User: My target is the bacterial protein YcfA: MKSISGKQLCKIVEQKGWVLKRITGSHHIYENPELEQILSIPVHRNQDLKVGTLRALMKIARLSEEDLL

My starting antibody Fv is: VH: QVQLVQSGAEVKKPGASVKVSCKGSGYTITQYPLHWVRQAPGQRLEWIGEIDPQQGDTKYNQKFKGRVTLTVDISASTAYMELSSLRSEDTAVYYCARDDDKGVPAIWGQGTLVTVSS VL: DVVMTQSPLSLPVTPGEPASISCRSSQSLLDSDGDNYLNWYLQKPGQSPQLLIYGASNRASGVPDRFSGSGSGTDFTLKISRVEAEDVGVYYCMQAYKDTITFGQGTKVEIK

Predicted starting complex, target first:
């Protein structure tokens, strides 16, 4: 799986109904009202997320690899 | 009042190692990446690498790969840079720097002079 | 690696006059969102670097209005509208586009 940046992941989850609630340090904190869950996305310039980190965030966000396209 | 305080100056012989510390205060160390940057006398700033303390993820300037290790002791709120196989060319002031909320290194330690001489 | 080239490398100035420093990148620093990953730092004599400008044109907190940044992609400029004695030091541009960080050679600004 090819990784993407935290900045790109933020855009994707916003399109999937996640709402940015606050920024704490380098982490952008999202909530989804329908899922009652919190998603903390590290954003470091245009750096790609490590694949393991991306995979963990995708699980929380209910995303498939196709959603990253 | 976010502050980064570095360890004191060091004098080393060629072939030795040095470990410079950078203690963060006024914030939680896992919230922001930390960078290490050096400056040899009369030379430009040179980026060594960075660490994201929450995941432990590191990125290194390839010039230093194999000789540098970046670590964080979260409980001590302290980051470390260890440089091995020292040479006279490694004589420099070493800085730590923390990203701000824009992801830009904005808060710098006071610098640590490392002198490598025989 | 992304190479950053500054011009001039030495800039003697008279207080009260403008100064201009050029920075060129070997690769574009502009992302698809329109953000430029180019920052400017000042290192005053005997001090650590301090951030002046981020994202090519945004002044960092506490930086006086006489400092401004402009440019996009590969060509960037830092301007000081009226140089003051406290502005002496070495100015560095810095790219942080993706995985690496690279600084320019530095421009030494001094009072003539």
């Amino acid at each position: 799986m090819k990784s993407i940046s935290g900045k790109q992941l933020c855009k994707i989850v916003e399109q999937k109904g996640w709402v940015l609630k606050r920024i704490t340090g380098s982490h952008h904190i999202y909530e989804n009202p329908e899922l009652e869950q919190i998603l903390s996305i590290p954003v470091h310039r245009n750096q790609d997320l490590k694949v393991g980190t991306l995979r963990a965030l995708m699980k929380i966000a209910r995303l498939s690899e196709e959603d990253l396209l | 009042q976010v502050q980064l305080v570095q360890s004191g100056a060091e004098v080393k012989k060629p072939g030795a190692s040095v470990k410079v510390s950078c203690k963060g205060s006024g914030y939680t160390i896992t919230q922001y990446p930390l960078h290490w940057v050096r400056q040899a006398p009369g030379q430009r700033l040179e980026w060594i690498g960075e660490i994201d303390p929450q995941q432990g993820d590191t990125k290194y300037n390839q010039k230093f790969k194999g000789r540098v290790t970046l670590t964080v002791d979260i409980s001590a709120s302290t980051a470390y840079m260890e440089l091995s196989s020292l040479r006279s060319e490694d004589t420099a002031v070493y800085y730590c720097a923390r990203d701000d909320d824009k992801g830009v290194p904005a808060i710098w330690g006071q610098g640590t002079l490392v002198t490598v001489s025989s | 690696d992304v190479v950053m080239t500054q011009s001039p490398l030495s800039l003697p100035v008279t207080p009260g006059e403008p100064a201009s420093i050029s920075c060129r990148s070997s690769q574009s620093l502009l992302d698809s969102d329109g953000d430029n990953y180019l920052n400017w730092y000042l290192q005053k004599p005997g001090q650590s670097p301090q951030l002046l400008i981020y994202g090519a044109s945004n002044r960092a907190s506490g930086v006086p209005d006489r400092f401004s940044g402009s440019g996009s992609g590969t060509d960037f400029t830092l301007k000081i509208s009226r140089v003051e004695a406290e502005d002496v030091g070495v100015y560095y541009c810095m790219q942080a586009y993706k995985d690496t960080i690279t600084f320019g050679q530095g421009t030494k600004v001094e009072i003539k």

How does it sit on the target?

Reply: All structures and outcomes here are computed predictions, with no binding measurements behind them. Numbering is sequential along each chain; antibody residues are marked heavy or light, and the rest are YcfA's.

Heavy Gln31 and heavy Tyr32 meet the Gly25–Ser26 loop. Heavy Pro33 and heavy Asp52 contact His44, and heavy Glu50 pairs with Arg45. Light CDR1 aspartates face Lys7 and Lys11, while light CDR3 runs alongside Arg45, Asn46 and Asp48.

User: I only have budget for variants that improve predicted binding. Does heavy Gln31→Tyr qualify?

Reply: It doesn't; predicted binding is flat. The ring adds contact with Thr24, but the hydrogen bonds to Ser26 use the antibody's backbone and persist with either side chain. The start remains the parent.

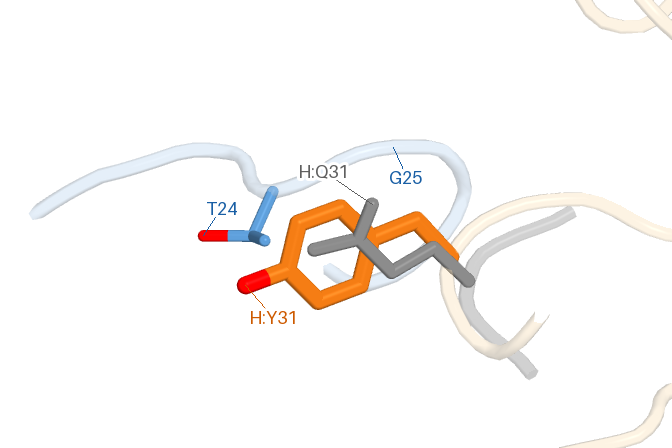
Heavy Gln31→Tyr, with the old side chain gray, the new one orange, and target Thr24 and Gly25 blue. Dashes in these pictures mark polar contacts in a single prediction; some don't hold up in repeat predictions, and the text doesn't count them.

User: Would one anticipate weaker predicted binding from light Tyr97→Asp?

Reply: No, comparable binding is predicted. Tyrosine holds Asn46 through a backbone hydrogen bond, and aspartate engages it through both backbone and side chain. The parent stays.

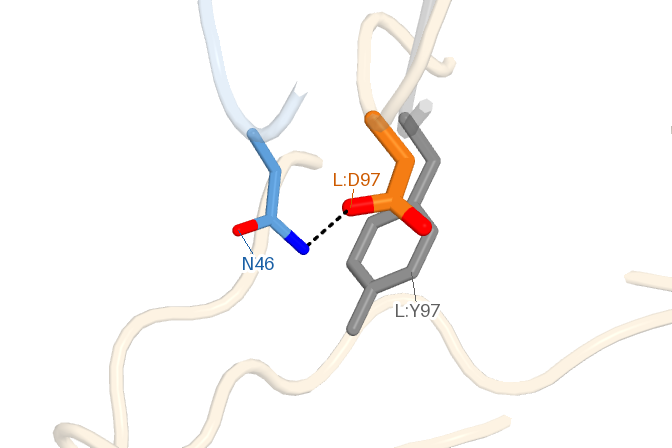
Light Tyr97→Asp beside target Asn46.

User: Do heavy Glu50→Ala, Asp52→Ser and Asp101→Thr together enhance predicted affinity?

Reply: No, predicted affinity is diminished, and the edits are dropped. In the parent, heavy Glu50 bonds to Arg45 and Gln47, heavy Asp52 bonds to His44, and heavy Asp101 grazes Gly25. Losing polar contacts may be responsible, but this design cannot be placed reliably, so its contacts are unknown.

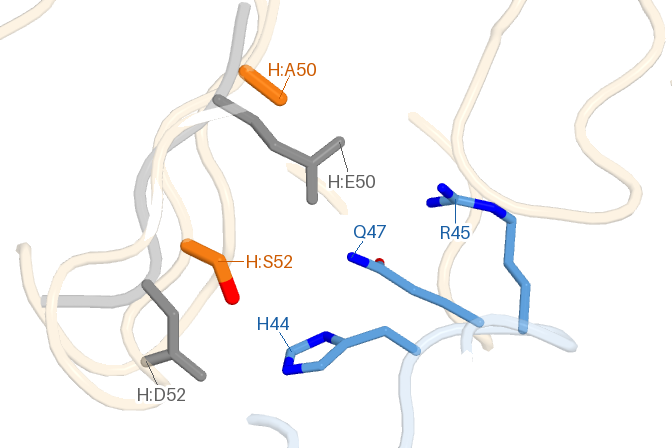
Heavy Asp52→Ser and Glu50→Ala with target His44, Arg45 and Gln47.

User: Does heavy Glu50→Trp earn a place in my budget?

Reply: It doesn't; modelled binding is level, so the parent stands. The Arg45 salt bridge and Gln47 hydrogen bond give way to ring packing against His44 and Gln47, which may compensate.

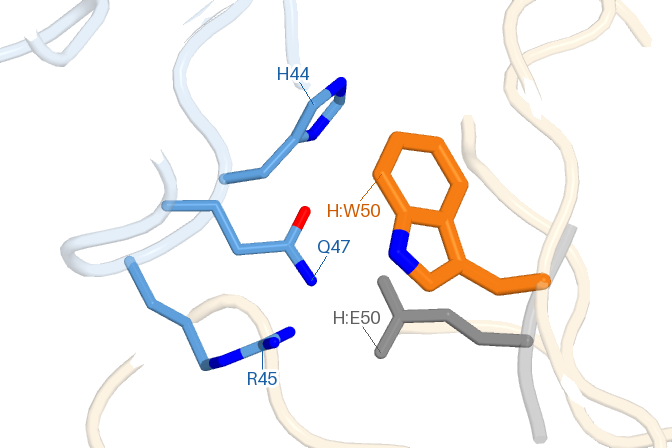
Heavy Glu50→Trp with target His44, Arg45 and Gln47.

User: Is heavy Lys59→Arg expected to bind less well than the parent?

Reply: No; better binding is expected. Lysine at this CDR2 position simply rests against Gln47. Arginine also hydrogen-bonds to Gln47 and the Asp48 backbone and lies against Lys50, plausibly because its guanidinium group offers more donors. This design becomes the parent.

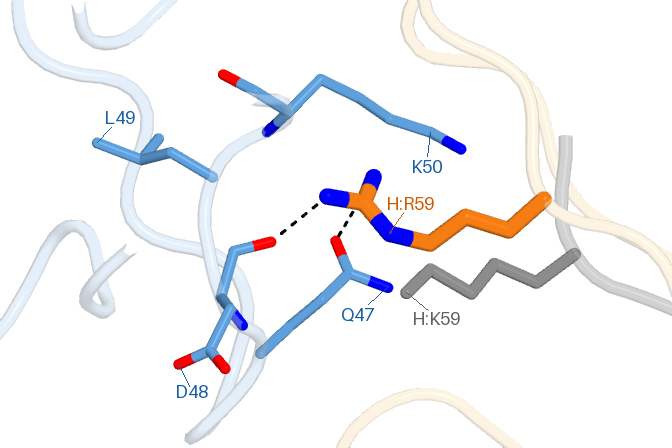
Heavy Lys59→Arg beside target Gln47, Asp48 and Lys50.

User: Is computed affinity enhanced by combining heavy Pro33→Leu, Asp52→Glu and Gln55→Tyr?

Reply: Yes, computed affinity is enhanced, and all three carry forward. Heavy Leu33 sits against His44, as proline does. Heavy Glu52 trades the His44 hydrogen bond for one to His27 and contacts Pro42. Where glutamine hardly reaches the target, heavy Tyr55 covers Pro42 and Thr53 and bonds to the Ser40 backbone. Light CDR3 contacts shift too, and no single edit can take the credit.

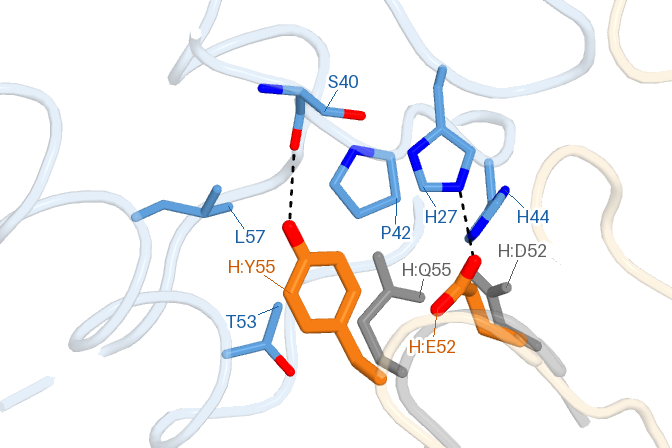
Heavy Gln55→Tyr and Asp52→Glu among target His27, Ser40, Pro42, His44 and Thr53.

User: Does the reversion heavy Glu52→Asp qualify for the budget?

Reply: It qualifies; predicted binding goes up, making this the parent. Aspartate hydrogen-bonds to both His27 and His44, whereas glutamate bonds only to His27. Heavy Asp99 also gains a bond to Ser26, though light Lys98 loses its Asp48 salt bridge. The shorter acid seems to fit better, suggesting that the previous gain comes from heavy Leu33, heavy Tyr55 or both.

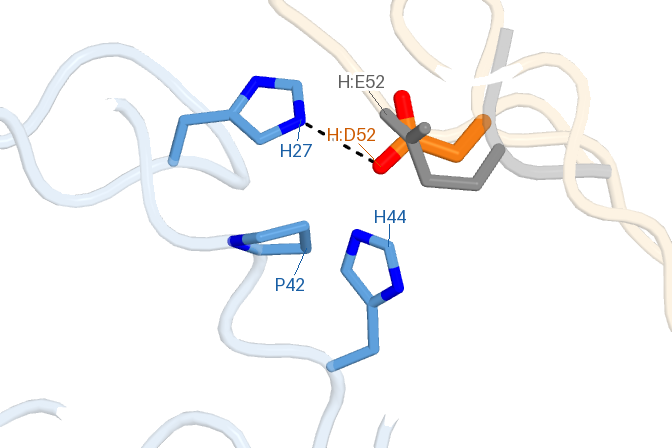
Heavy Glu52→Asp with target His27, Pro42 and His44.

User: Is weaker binding predicted with heavy Arg59→Ser?

Reply: No, similar binding is predicted. Serine gives up arginine's packing and Asp48 bond, but keeps a hydrogen bond to Gln47 and removes a positive charge near Lys50. These effects may cancel. The parent keeps arginine.

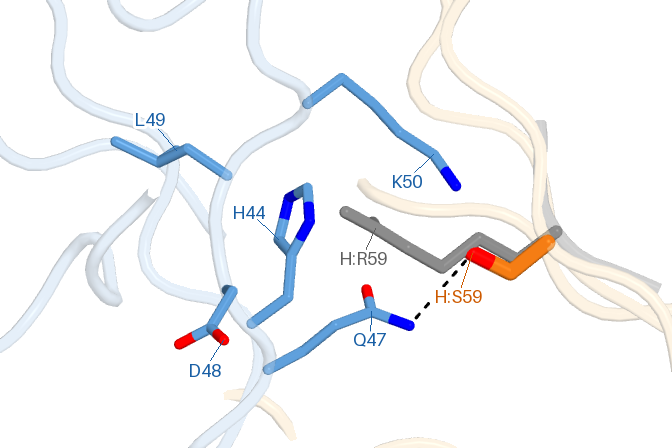
Heavy Arg59→Ser beside target Gln47, Asp48 and Lys50.

User: Does a design with heavy Asp52→Asn, heavy Arg59→Trp and light Ile101→Val show enhanced predicted affinity?

Reply: No, it is predicted to bind more weakly. Heavy Asn52 loses the bonds to both histidines, heavy Trp59 contacts Gln47 and Lys50 without hydrogen bonding, and the smaller light Val101 largely withdraws from Arg45. Any of these could contribute, and none is kept.

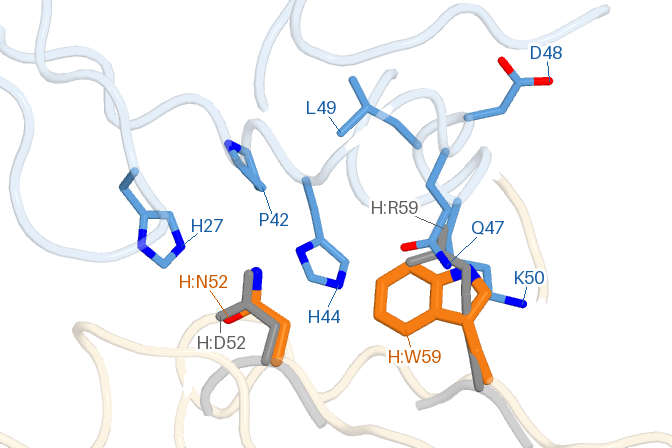
Heavy Arg59→Trp and Asp52→Asn with target His27, His44, Gln47 and Lys50.

User: Is heavy Leu33→Asp with heavy Asp52→Glu and light Ile101→Leu worth my budget?

Reply: It isn't; predicted binding drops sharply. Heavy Asp33 gains a hydrogen bond to His44 but loses leucine's backbone bond to Ser26. Heavy Glu52 again lacks the His44 bond, while light Leu101 preserves the packing against Arg45. Glutamate is already disfavored in isolation, but its share of this drop is unclear. The parent is unchanged.

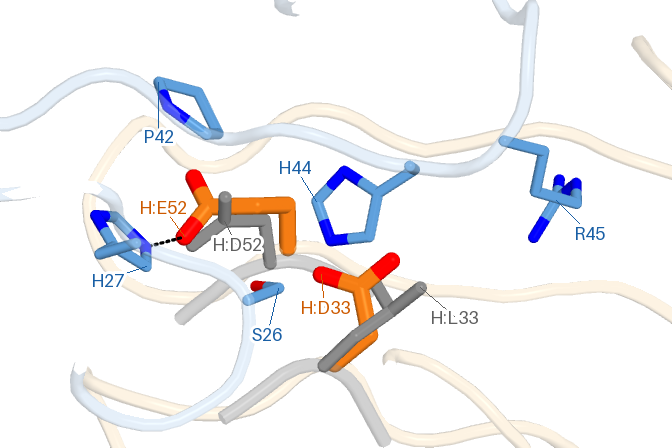
Heavy Asp52→Glu and Leu33→Asp with target Ser26, His27, Pro42 and His44.

User: Are heavy Gln31→Asp, Leu33→Asn and Asp57→Ile together expected to weaken binding?

Reply: Yes, predicted binding is much weaker, so the parent stays. Heavy Asp31 loses a backbone bond to His27, and heavy Ile57 replaces a hydrogen bond to Thr53 with packing. Heavy Asn33 bonds to His44 but lets go of Ser26. Both designs with a polar residue there fare poorly, hinting at a nonpolar preference, although neither isolates it.

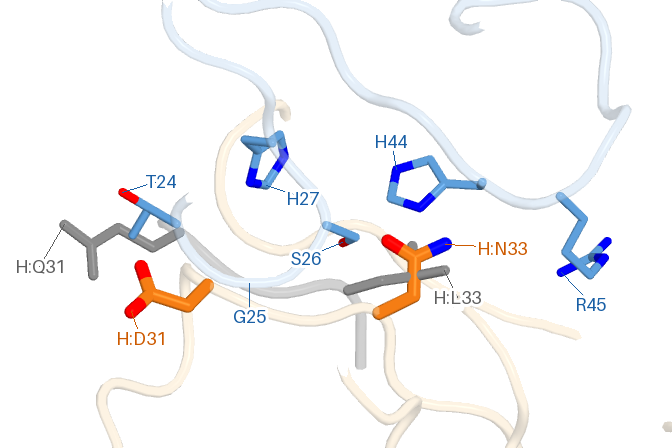
Heavy Gln31→Asp and Leu33→Asn with target Thr24, Ser26, His27 and His44.

User: Does light Tyr97→Thr enhance modelled affinity over the parent?

Reply: No, modelled affinity is greatly diminished, and tyrosine stays. Its backbone hydrogen bonds to Asn46 disappear, leaving threonine only skimming Arg45 and Asn46. Since aspartate keeps a backbone bond and is tolerated in the starting design, the problem may be that beta-branched threonine disturbs the loop's shape.

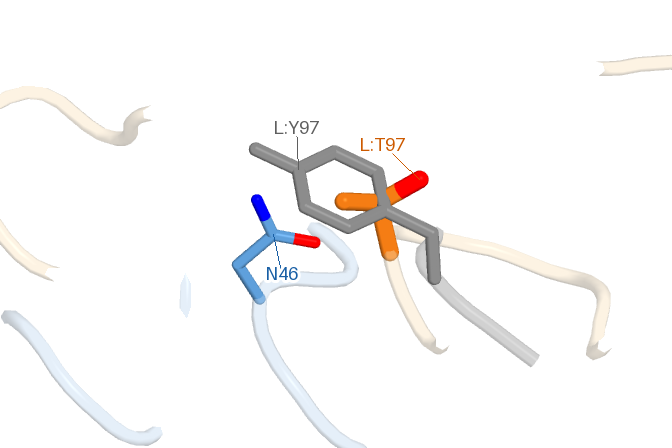
Light Tyr97→Thr beside target Asn46.

User: Does heavy Asp100→Asn make the budget?

Reply: It doesn't; computed binding is flat. Either side chain at this CDR3 position only brushes Gly25, so the charge probably matters little. The parent is retained.

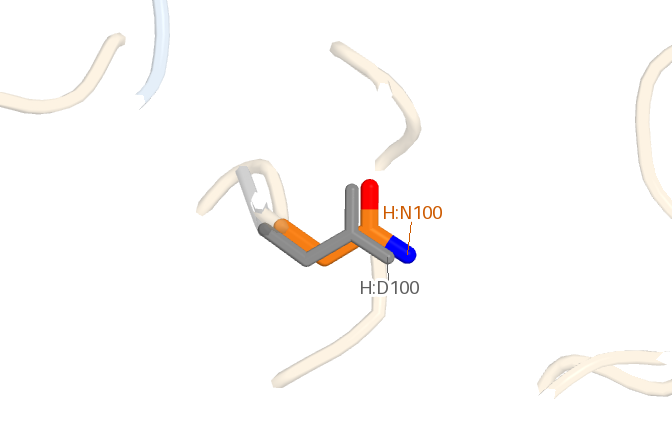
Heavy Asp100→Asn, with no target residue near enough to be drawn.

User: Would light Tyr37→Thr be expected to bind less well?

Reply: Yes, it is predicted to bind far less well. This CDR1 tyrosine hydrogen-bonds to Lys7 and lies against Arg45 and Asn46, linking a target helix and loop. Threonine scarcely reaches Asn46 and appears too short to span them. The edit is dropped.

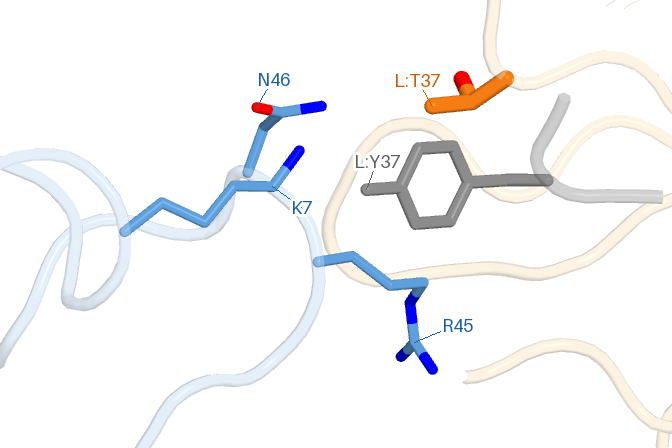
Light Tyr37→Thr with target Lys7, Arg45 and Asn46.

User: Does heavy Tyr55→Ser show enhanced predicted affinity?

Reply: No, predicted affinity is diminished, so tyrosine remains. Serine loses the Ser40 bond and Pro42 packing and only grazes Thr53, suggesting that the ring's reach matters. Heavy Asp99 also loses its Ser26 bond, as in several other disfavored designs, so part of the effect may be indirect.

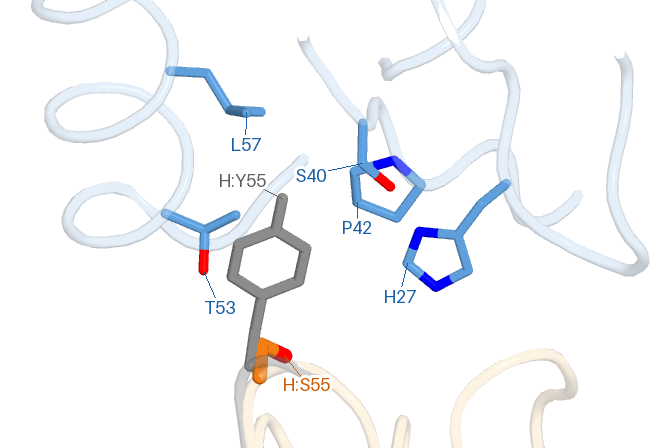
Heavy Tyr55→Ser with target Ser40, Pro42 and Thr53.

User: Which design is best overall?

Reply: The one carrying heavy Pro33→Leu, Gln55→Tyr and Lys59→Arg. It is predicted to bind far better than the start, with a confidently modelled interface: VH: QVQLVQSGAEVKKPGASVKVSCKGSGYTITQYLLHWVRQAPGQRLEWIGEIDPQYGDTRYNQKFKGRVTLTVDISASTAYMELSSLRSEDTAVYYCARDDDKGVPAIWGQGTLVTVSS VL: DVVMTQSPLSLPVTPGEPASISCRSSQSLLDSDGDNYLNWYLQKPGQSPQLLIYGASNRASGVPDRFSGSGSGTDFTLKISRVEAEDVGVYYCMQAYKDTITFGQGTKVEIK

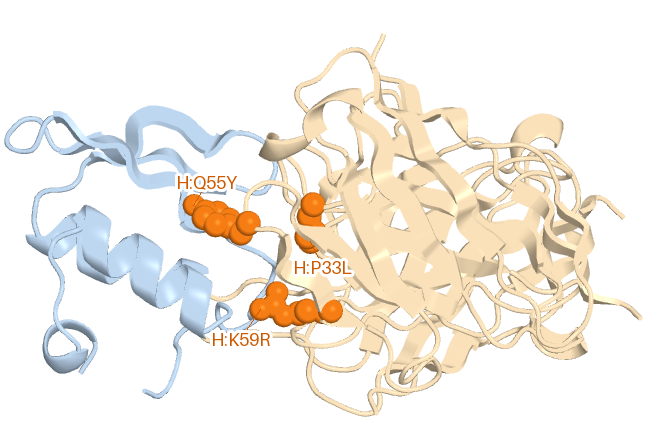
The final complex, with YcfA pale blue, the antibody pale orange and side chains differing from the start as orange spheres.

User: What does this target want from a binder?

Reply: On the heavy chain, the predictions favor aspartate at 52 between His27 and His44, and tyrosine at 55 over Pro42 and Thr53. Heavy 59 seems to want a hydrogen bond to Gln47, which arginine or serine supplies. Leucine at heavy 33 is favored more tentatively.

On the light chain, they favor tyrosine at 37, spanning Lys7, Arg45 and Asn46, and a residue at 97 whose backbone stays bonded to Asn46. Light Asp31 and light Asp33 complement the target's lysines, though neither is tested.

The predictions argue against glutamate at heavy 52, serine at heavy 55, threonine at light 37 or 97 and, less certainly, small polar residues at heavy 33. Tyrosine at heavy 31, tryptophan at heavy 50 and asparagine at heavy 100 are tolerated but bring no predicted gain.